Minibinder substitutions against a streptococcal HipA-like protein

The target was the HipA-like C-terminal domain-containing protein from Streptococcus.

Target sequence: MKKELAEIGFSEAELDSIFARLFEIDRLTLNVDRHWNNFGIIFSKDEPPYLLTLFDFGYSLGVTFPRTMPTHVAIRKSKAMTVSKSFDKQCELAGTFSFDIQDSFIEFLKNRKTREAHIFLSRINKYYN

Starting binder, the first template: MVTEEAKEIAREVLAEIRRAGGDPEADRRIVRRGVGRLLRRHGPEELTDQDLYVIVLMQVLPRGDLEELVRMLEAQ

A model of the two together, with the target as the first chain:
């Protein structure tokens, strides 16, 4: 995929930056459905091609597992799929990316009673504490 | 499903960036204030998990990708 995108005109640095952000988001949200159909390319006459990342929200935070499944099991069973089964390996391959997570967002998650919020908090604590 | 409330905040943030943003740091401040508004206006169970995903994307994406996110949300 990266080699094919480079042939279209994307630089390696552009691709690394895009994938570093995407793979970080994926490992924080446990996105298990980031397959290559979630990407598109926009061609324009006057600008370089643009890599459109299709933001498919449907398979994150353990939502595909039975609601009775414990949080820790849902985390353990979630696997990446783009270039590795490991979210950490995908981030390692694309490069390090991080961002400042708002305290108000963390407090919002703490007051939310769903397994999804507990998973999200667990991921944030793992990578940003 | 992304709520209309989250879509509205994303649109407001982009409009504010277009009016008053001029560099990445100014854009980030506008985004953080907008996310703050959304979170203050809603109880913890009133937003969907997809809204939480959008909130993360808004904080991570550079301006060009944020514009694309808003276009995608409007198409839903």
């Amino acid at each position: 995929m990266k080699k094919e995108l480079a042939e279209i005109g994307f630089s390696e640095a552009e691709l690394d930056s895009i994938f570093a952000r995407l793979f970080e988001i994926d490992r924080l949200t446990l996105n298990v459905d980031r397959h290559w159909n979630n990407f598109g390319i926009i061609f324009s006459k006057d600008e370089p091609p643009y890599l459109l990342t299709l933001f498919d929200f449907g398979y994150s935070l353990g939502v595909t597992f039975p609601r009775t499944m414990p949080t820790h099991v849902a985390i353990r069973k979630s696997k990446a799929m783009t270039v590795s089964k490991s979210f950490d390996k995908q981030c390692e391959l694309a490069g390090t990316f991080s961002f400042d997570i708002q305290d108000s967002f963390i407090e919002f998650l703490k007051n939310r009673k769903t397994r999804e919020a507990h998973i999200f908090l667990s991921r944030i604590n793992k990578y940003y504490n | 499903m992304v709520t209309e409330e989250a879509k509205e905040i994303a649109r407001e943030v982009l409009a504010e960036i277009r009016r008053a943003g001029g560099d990445p740091e100014a854009d980030r401040r506008i985004v953080r204030r907008g996310v703050g508004r959304l979170l203050r206006r809603h109880g913890p169970e009133e937003l969907t998990d997809q809204d939480l995903y959008v909130i993360v994307l808004m904080q991570v994406l550079p301006r060009g990708d944020l514009e694309e996110l808003v276009r995608m949300l409007e198409a839903q």

All structures here were modeled, so every binding effect is a prediction, not a measurement.

Step 1. In this binder, Arg32Lys, Leu57Phe and Leu73Trp were predicted to reduce binding sharply. No reliable pose emerged. In the template, Arg32 on helix 2 hydrogen-bonded to target Asp100 and Gln102, Leu57 on helix 3 lay against target Ile25, Phe55 and Phe57, and Leu73 made no lasting contact. A ring at 57 may have crowded that hydrophobic patch, but the substitutions were not tested separately.

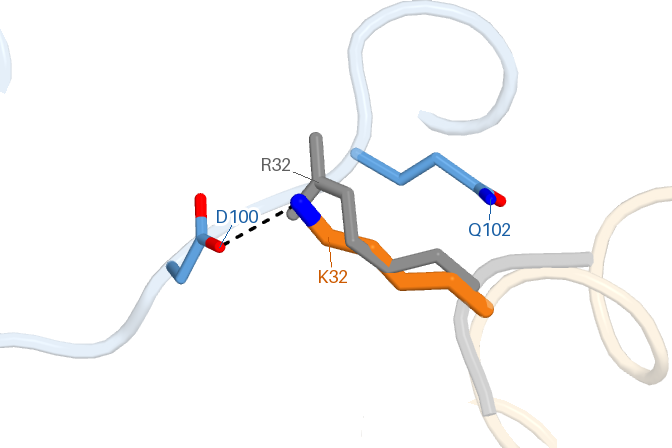
Arg32Lys by target Asp100 and Gln102, with the old side chain gray, the new one orange and target residues blue. Only one of the repeated predictions is pictured each time, with dashes for its possible hydrogen bonds; the text goes by what most predictions agree on, which may be fewer bonds.

Step 2. Pro44Glu, Gln50Val and Gly64Leu seemed to hurt predicted binding. The binder adopted a different pose. Its loop residue 44 left target Asn111 and Arg112 for a salt bridge with Arg21, and residue 50 moved from target Phe57 to Gln102 and Phe105. Binder Leu64 found no steady partner. The new contacts apparently did not repay those lost.

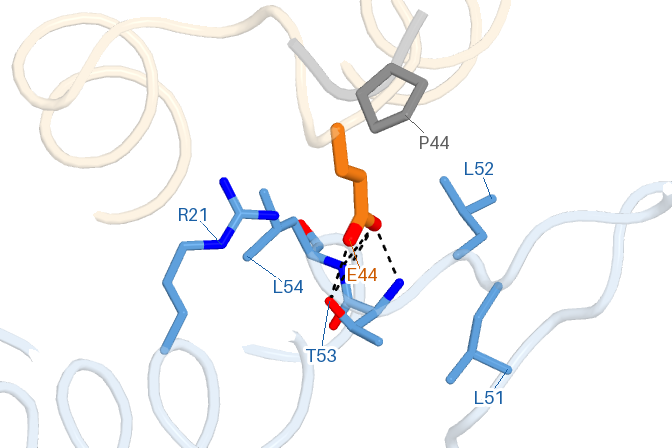
Pro44Glu by target Arg21 and Leu51 to Leu54, with the old binder laid onto the new pose.

Step 3. The Gly43Glu, Tyr53His and Val54Ala variant engaged the modeled target less strongly than the template did. Binder Tyr53 had covered target Ile25, Thr29, Phe57 and Ser60 and hydrogen-bonded to Arg34; histidine kept only Thr29 and Phe57. Binder Ala54 merely grazed target Phe57, and residue 43 stayed peripheral. Smaller side chains on helix 3 probably left this patch underfilled.

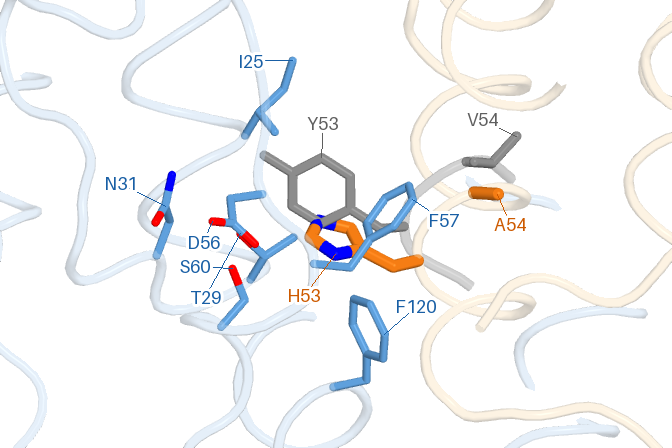
Tyr53His and Val54Ala by target Ile25, Thr29, Phe57 and Ser60.

Step 4. Under Gly43Arg, Ile55Met and Asp65Asn, computed affinity went down. Binder Ile55 had rested on target Phe105, which methionine only brushed. On helix 4, Asn65 gave up aspartate's salt bridge to target Arg21 and hydrogen bond to Tyr50, bonding instead to the target's Leu51 backbone. Binder Arg43 remained marginal. Either the looser packing or the lost charge could have mattered.

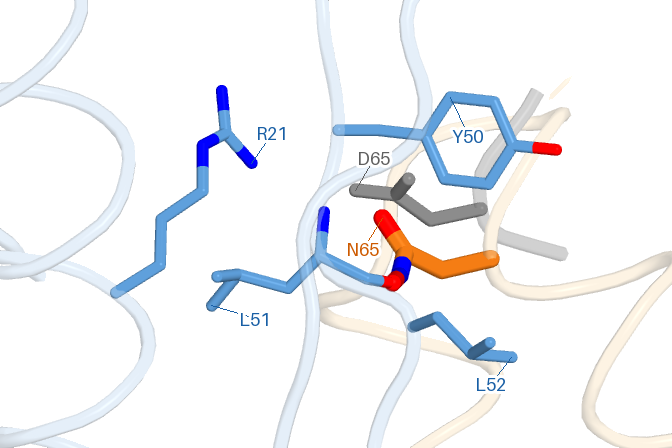
Asp65Asn by target Arg21, Tyr50, Leu51 and Leu52.

Step 5. Val31Ile and Ile55Phe rendered the binder much less potent at binding in the prediction. The pose changed: residue 31 lost its faint touch on target Gln102, and residue 55 left target Phe105 and only skimmed Leu54. As with methionine, the replacement seemed to fit that spot less well than compact, branched isoleucine.

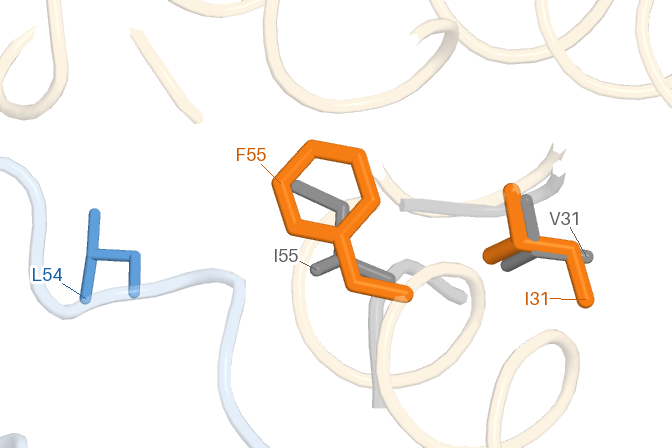
Ile55Phe and Val31Ile with target Leu54, the old binder laid onto the new pose.

Step 6. In this binder, Leu39Gln, His42Met and Val56Phe greatly reduced predicted binding. The model could not place the variant with confidence. Binder Leu39 had lain across target Ser104, Phe105 and Phe108, His42 had skirted Phe108, and Val56 had met Phe105 and Phe120. A polar amide at 39 or a rigid ring at 56 could each have disturbed this aromatic cluster.

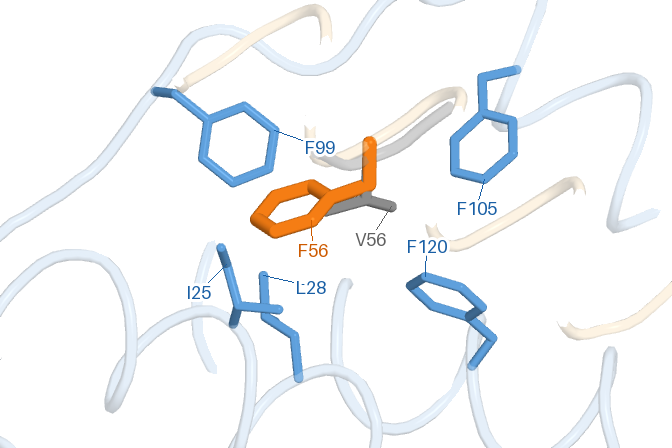
Val56Phe by target Phe99, Phe105 and Phe120, with the variant laid onto the template's pose.

Step 7. Ile55Phe, Leu61Ile and Gly64Trp appeared to hurt modeled binding. The binder again settled elsewhere. Its loop residue 61 traded target Phe55 for a glancing touch on Phe108, and neither new aromatic side chain held a contact. Phenylalanine at binder position 55 had again accompanied a changed pose, though never alone.

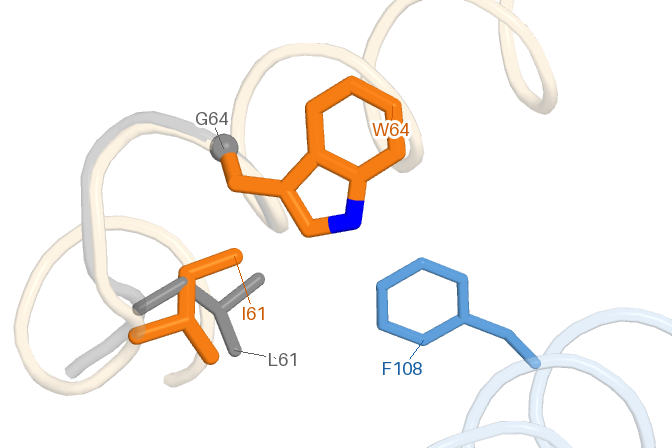
Leu61Ile and Gly64Trp with target Phe108, the old binder laid onto the new pose.

Step 8. The Gln50Lys and Leu73Phe variant was predicted to engage the target far less strongly than the template did. Binder Lys50 still leaned on target Phe57, and residue 73 stayed off the interface. Elsewhere, binder Tyr53 lost its hydrogen bond to target Arg34 and Gln59 slipped off target Phe99. These modest changes did not explain so large a drop.

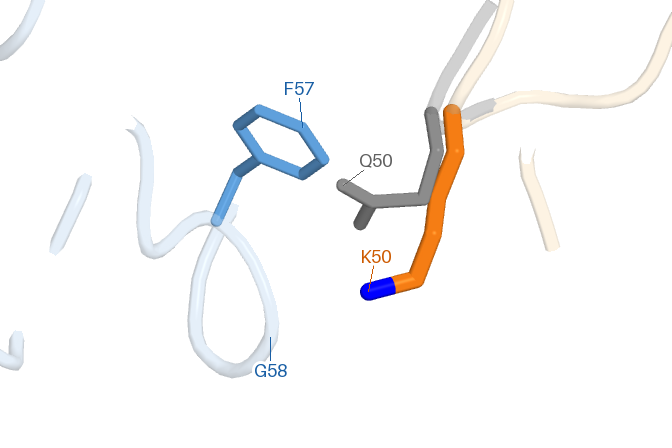
Gln50Lys by target Phe57 and Gly58.

Step 9. Under Leu47Ile and Val56Tyr, expected affinity fell steeply. There was no dependable pose to inspect. Binder Leu47 had anchored the loop before helix 3, touching target Phe108 and bonding through its backbone to Arg112. Isoleucine's branching might have upset that loop, while tyrosine, like phenylalanine, may have been too bulky at 56.

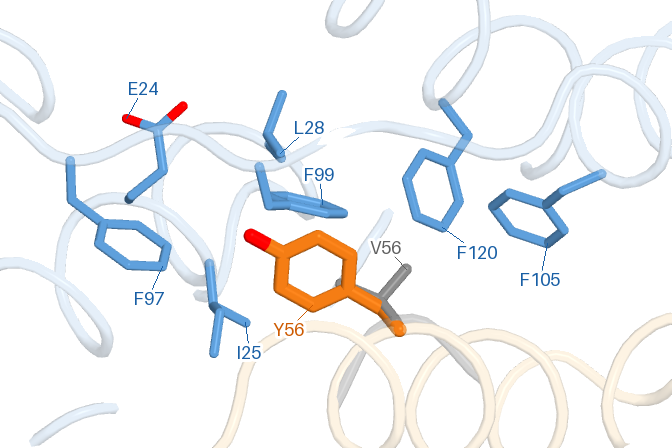
Val56Tyr by target Phe97, Phe99, Phe105 and Phe120, with the variant laid onto the template's pose.

Step 10. Gln59Ala and Leu69Val left the binder far less potent in the model. Its placement became uncertain. Binder Gln59 had reached target Phe99, and Leu69 on helix 4 had reached target Phe55. Shortening both side chains plausibly removed support from both phenylalanines.

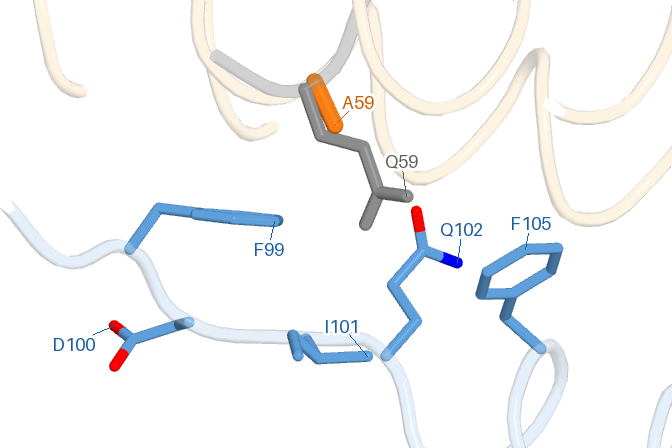
Gln59Ala by target Phe99 to Gln102 and Phe105, with the variant laid onto the template's pose.

Step 11. In this binder, Tyr53Phe, Val56Leu and Gln59Met boosted predicted binding. Binder Phe53 gave up target Ile25 and the hydrogen bond to Arg34, but kept Thr29, Phe57 and Ser60 and added the target's Leu61 and Phe120. Binder Leu56 exchanged target Phe105 for Phe99 while keeping Phe120. Binder Met59 extended from target Phe99 to Ile101, Gln102 and Phe105. Together they probably filled the hydrophobic surface better, with leucine adding reach at 56 without a ring's bulk. All three were carried into the new template.

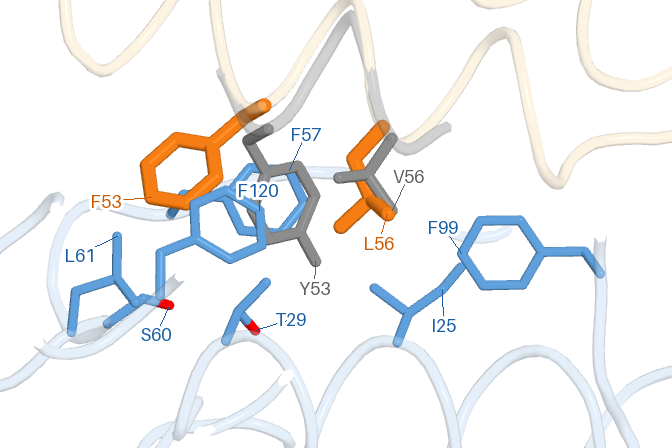
Tyr53Phe and Val56Leu by target Thr29, Phe57, Phe99 and Phe120.

Step 12. Leu52Ala and Gly64Arg seemed to help predicted binding. On helix 3, alanine released target Phe108 and Arg112, kept Phe105 and gained Phe120, perhaps letting the helix sit closer. On helix 4, glycine had only grazed target Tyr50; arginine lay against it and formed a salt bridge with Glu47, which leucine and tryptophan could not offer. Binder Asp49 also gained a hydrogen bond to target Thr114. Both substitutions entered the template, their separate contributions unknown.

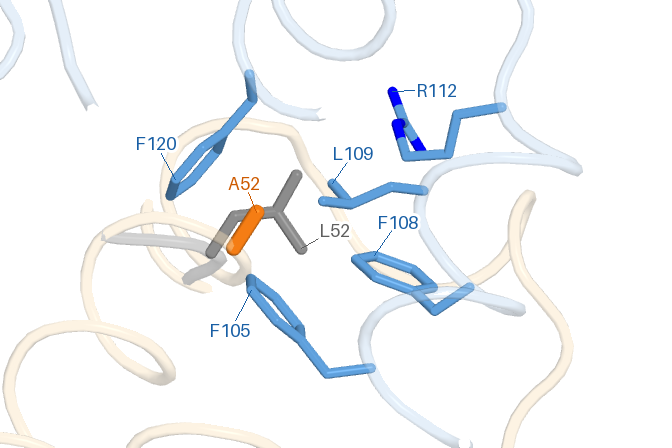
Leu52Ala by target Phe105, Phe108, Arg112 and Phe120.

Step 13. The Val60Gln and Met72Leu variant engaged the modeled target much less strongly than the template did. Binder Gln60 kept target Phe97 and Phe99 and bonded to the Asp100 backbone, but lost valine's contact with Ile25. Residue 72 remained marginal. Binder Leu57 and Leu61 came off target Phe55, and Met59 off Phe99, suggesting that a longer, polar side chain at 60 unsettled the surrounding packing.

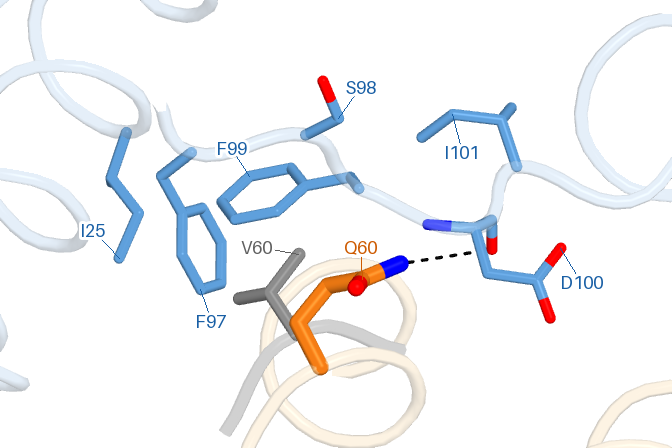
Val60Gln by target Ile25, Phe97, Phe99 and Asp100.

Step 14. Under Ala15Glu and Asp65Asn, computed affinity held about steady. Residue 15, on helix 1, had no lasting target contact before or after. In this template, Asp65 only brushed target Arg21 and its neighbors, so asparagine had no salt bridge to lose; it bonded to the target's Leu51 backbone. The template was kept.

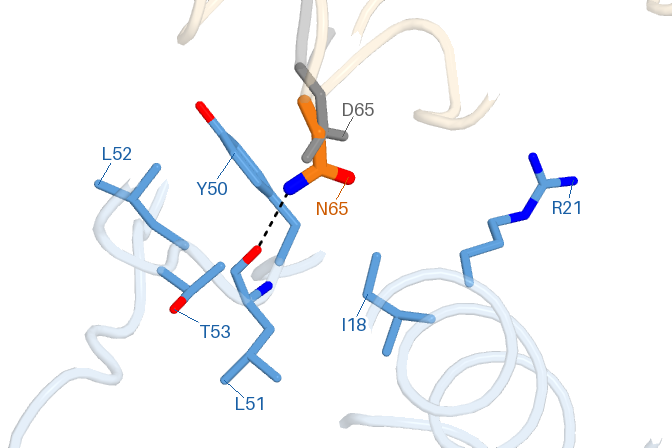
Asp65Asn by target Arg21 and Tyr50 to Thr53.

Step 15. Gly36Ala and Asp65Asn rendered the binder neither appreciably more nor less potent in the prediction. Ala36, on helix 2, added a faint touch on target Ser104 to glycine's on Gln102, and binder Asn65 repeated its bond to target Leu51. Both positions seemed tolerant of these small changes, and neither substitution was retained.

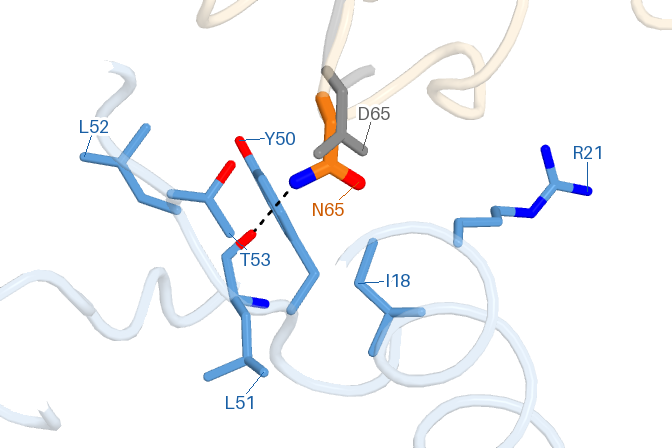
Asp65Asn by target Ile18, Arg21, Tyr50 and Leu51.

Step 16. In this binder, Phe53Val, Met59Tyr and Arg64Ala were predicted to reduce binding severely. The pose shifted. Binder residue 53 moved from target Thr29, Phe55 and Phe57 to Ile101 and Phe105, while residue 59 moved from Phe99 and Phe105 to Asp56, Phe57 and Gly58. Binder Ala64 lost the salt bridge to target Glu47. Shrinking 53 while enlarging 59 may have spoiled the match between helix and surface.

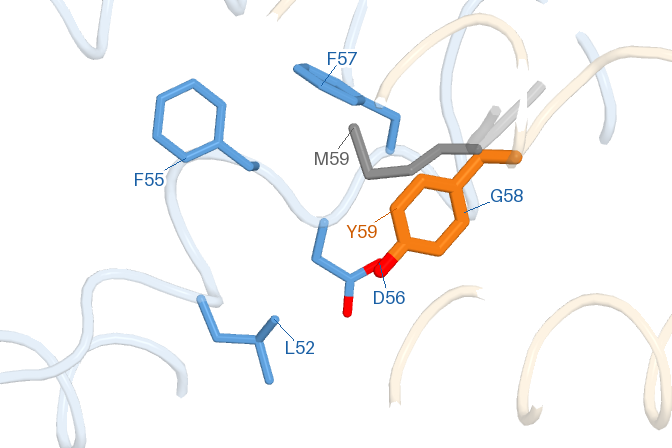
Met59Tyr by target Phe55 to Gly58, with the old binder laid onto the new pose.

Step 17. Leu47Asp and Pro62Asp seemed to hurt modeled binding badly. The binder docked differently. Its residue 47 lost target Phe108 and Arg112 and only grazed Arg21, while residue 62 lost proline's contact with Arg21. A carboxylate was probably a poor replacement for leucine against an aromatic ring, and neither aspartate formed a salt bridge with the target.

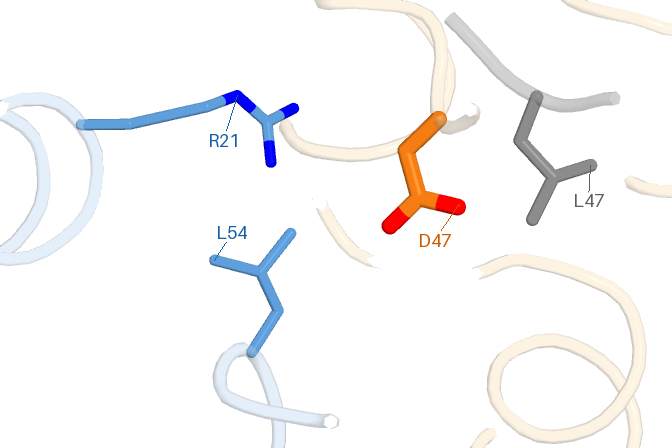
Leu47Asp by target Arg21 and Leu54, with the old binder laid onto the new pose.

The best design was the template from step 12, carrying Leu52Ala, Tyr53Phe, Val56Leu, Gln59Met and Gly64Arg. It was predicted to bind far better than the start, with a confidently modeled interface.

Final sequence: MVTEEAKEIAREVLAEIRRAGGDPEADRRIVRRGVGRLLRRHGPEELTDQDAFVILLMMVLPRRDLEELVRMLEAQ

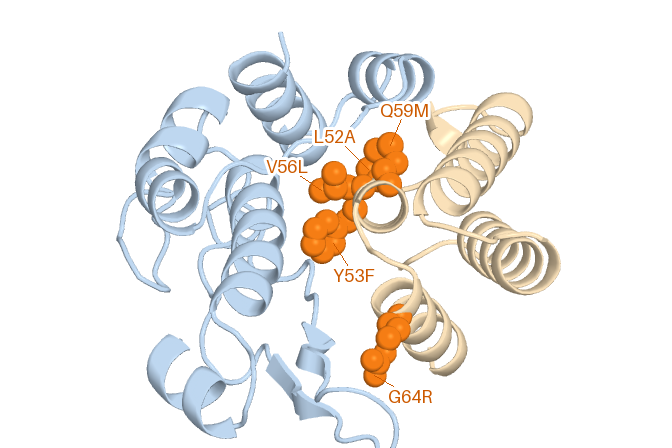
The final complex, with the target pale blue, the binder pale orange and side chains that differ from the start as orange spheres.

The predictions favored a closely fitted hydrophobic helix 3 against the target's phenylalanines, although every inference came from grouped substitutions. The binder did best with a small alanine at 52 by target Phe105 and Phe120, phenylalanine at 53 on target Phe55 and Phe57, and isoleucine at 55 on Phe105. Aliphatic leucine at 56, flexible methionine at 59 and compact valine at 60 covered target Phe99, while leucines at 57 and 61 held target Phe55.

Around that core, the models favored binder Leu39, Pro44 and Leu47 on target Phe108, with salt bridges from binder Asp49 to target Arg112 and from Arg64 to target Glu47. They argued against rings at binder positions 55, 56, 57 and 59, smaller side chains at 53, and polar or charged replacements at 39, 47 and 60.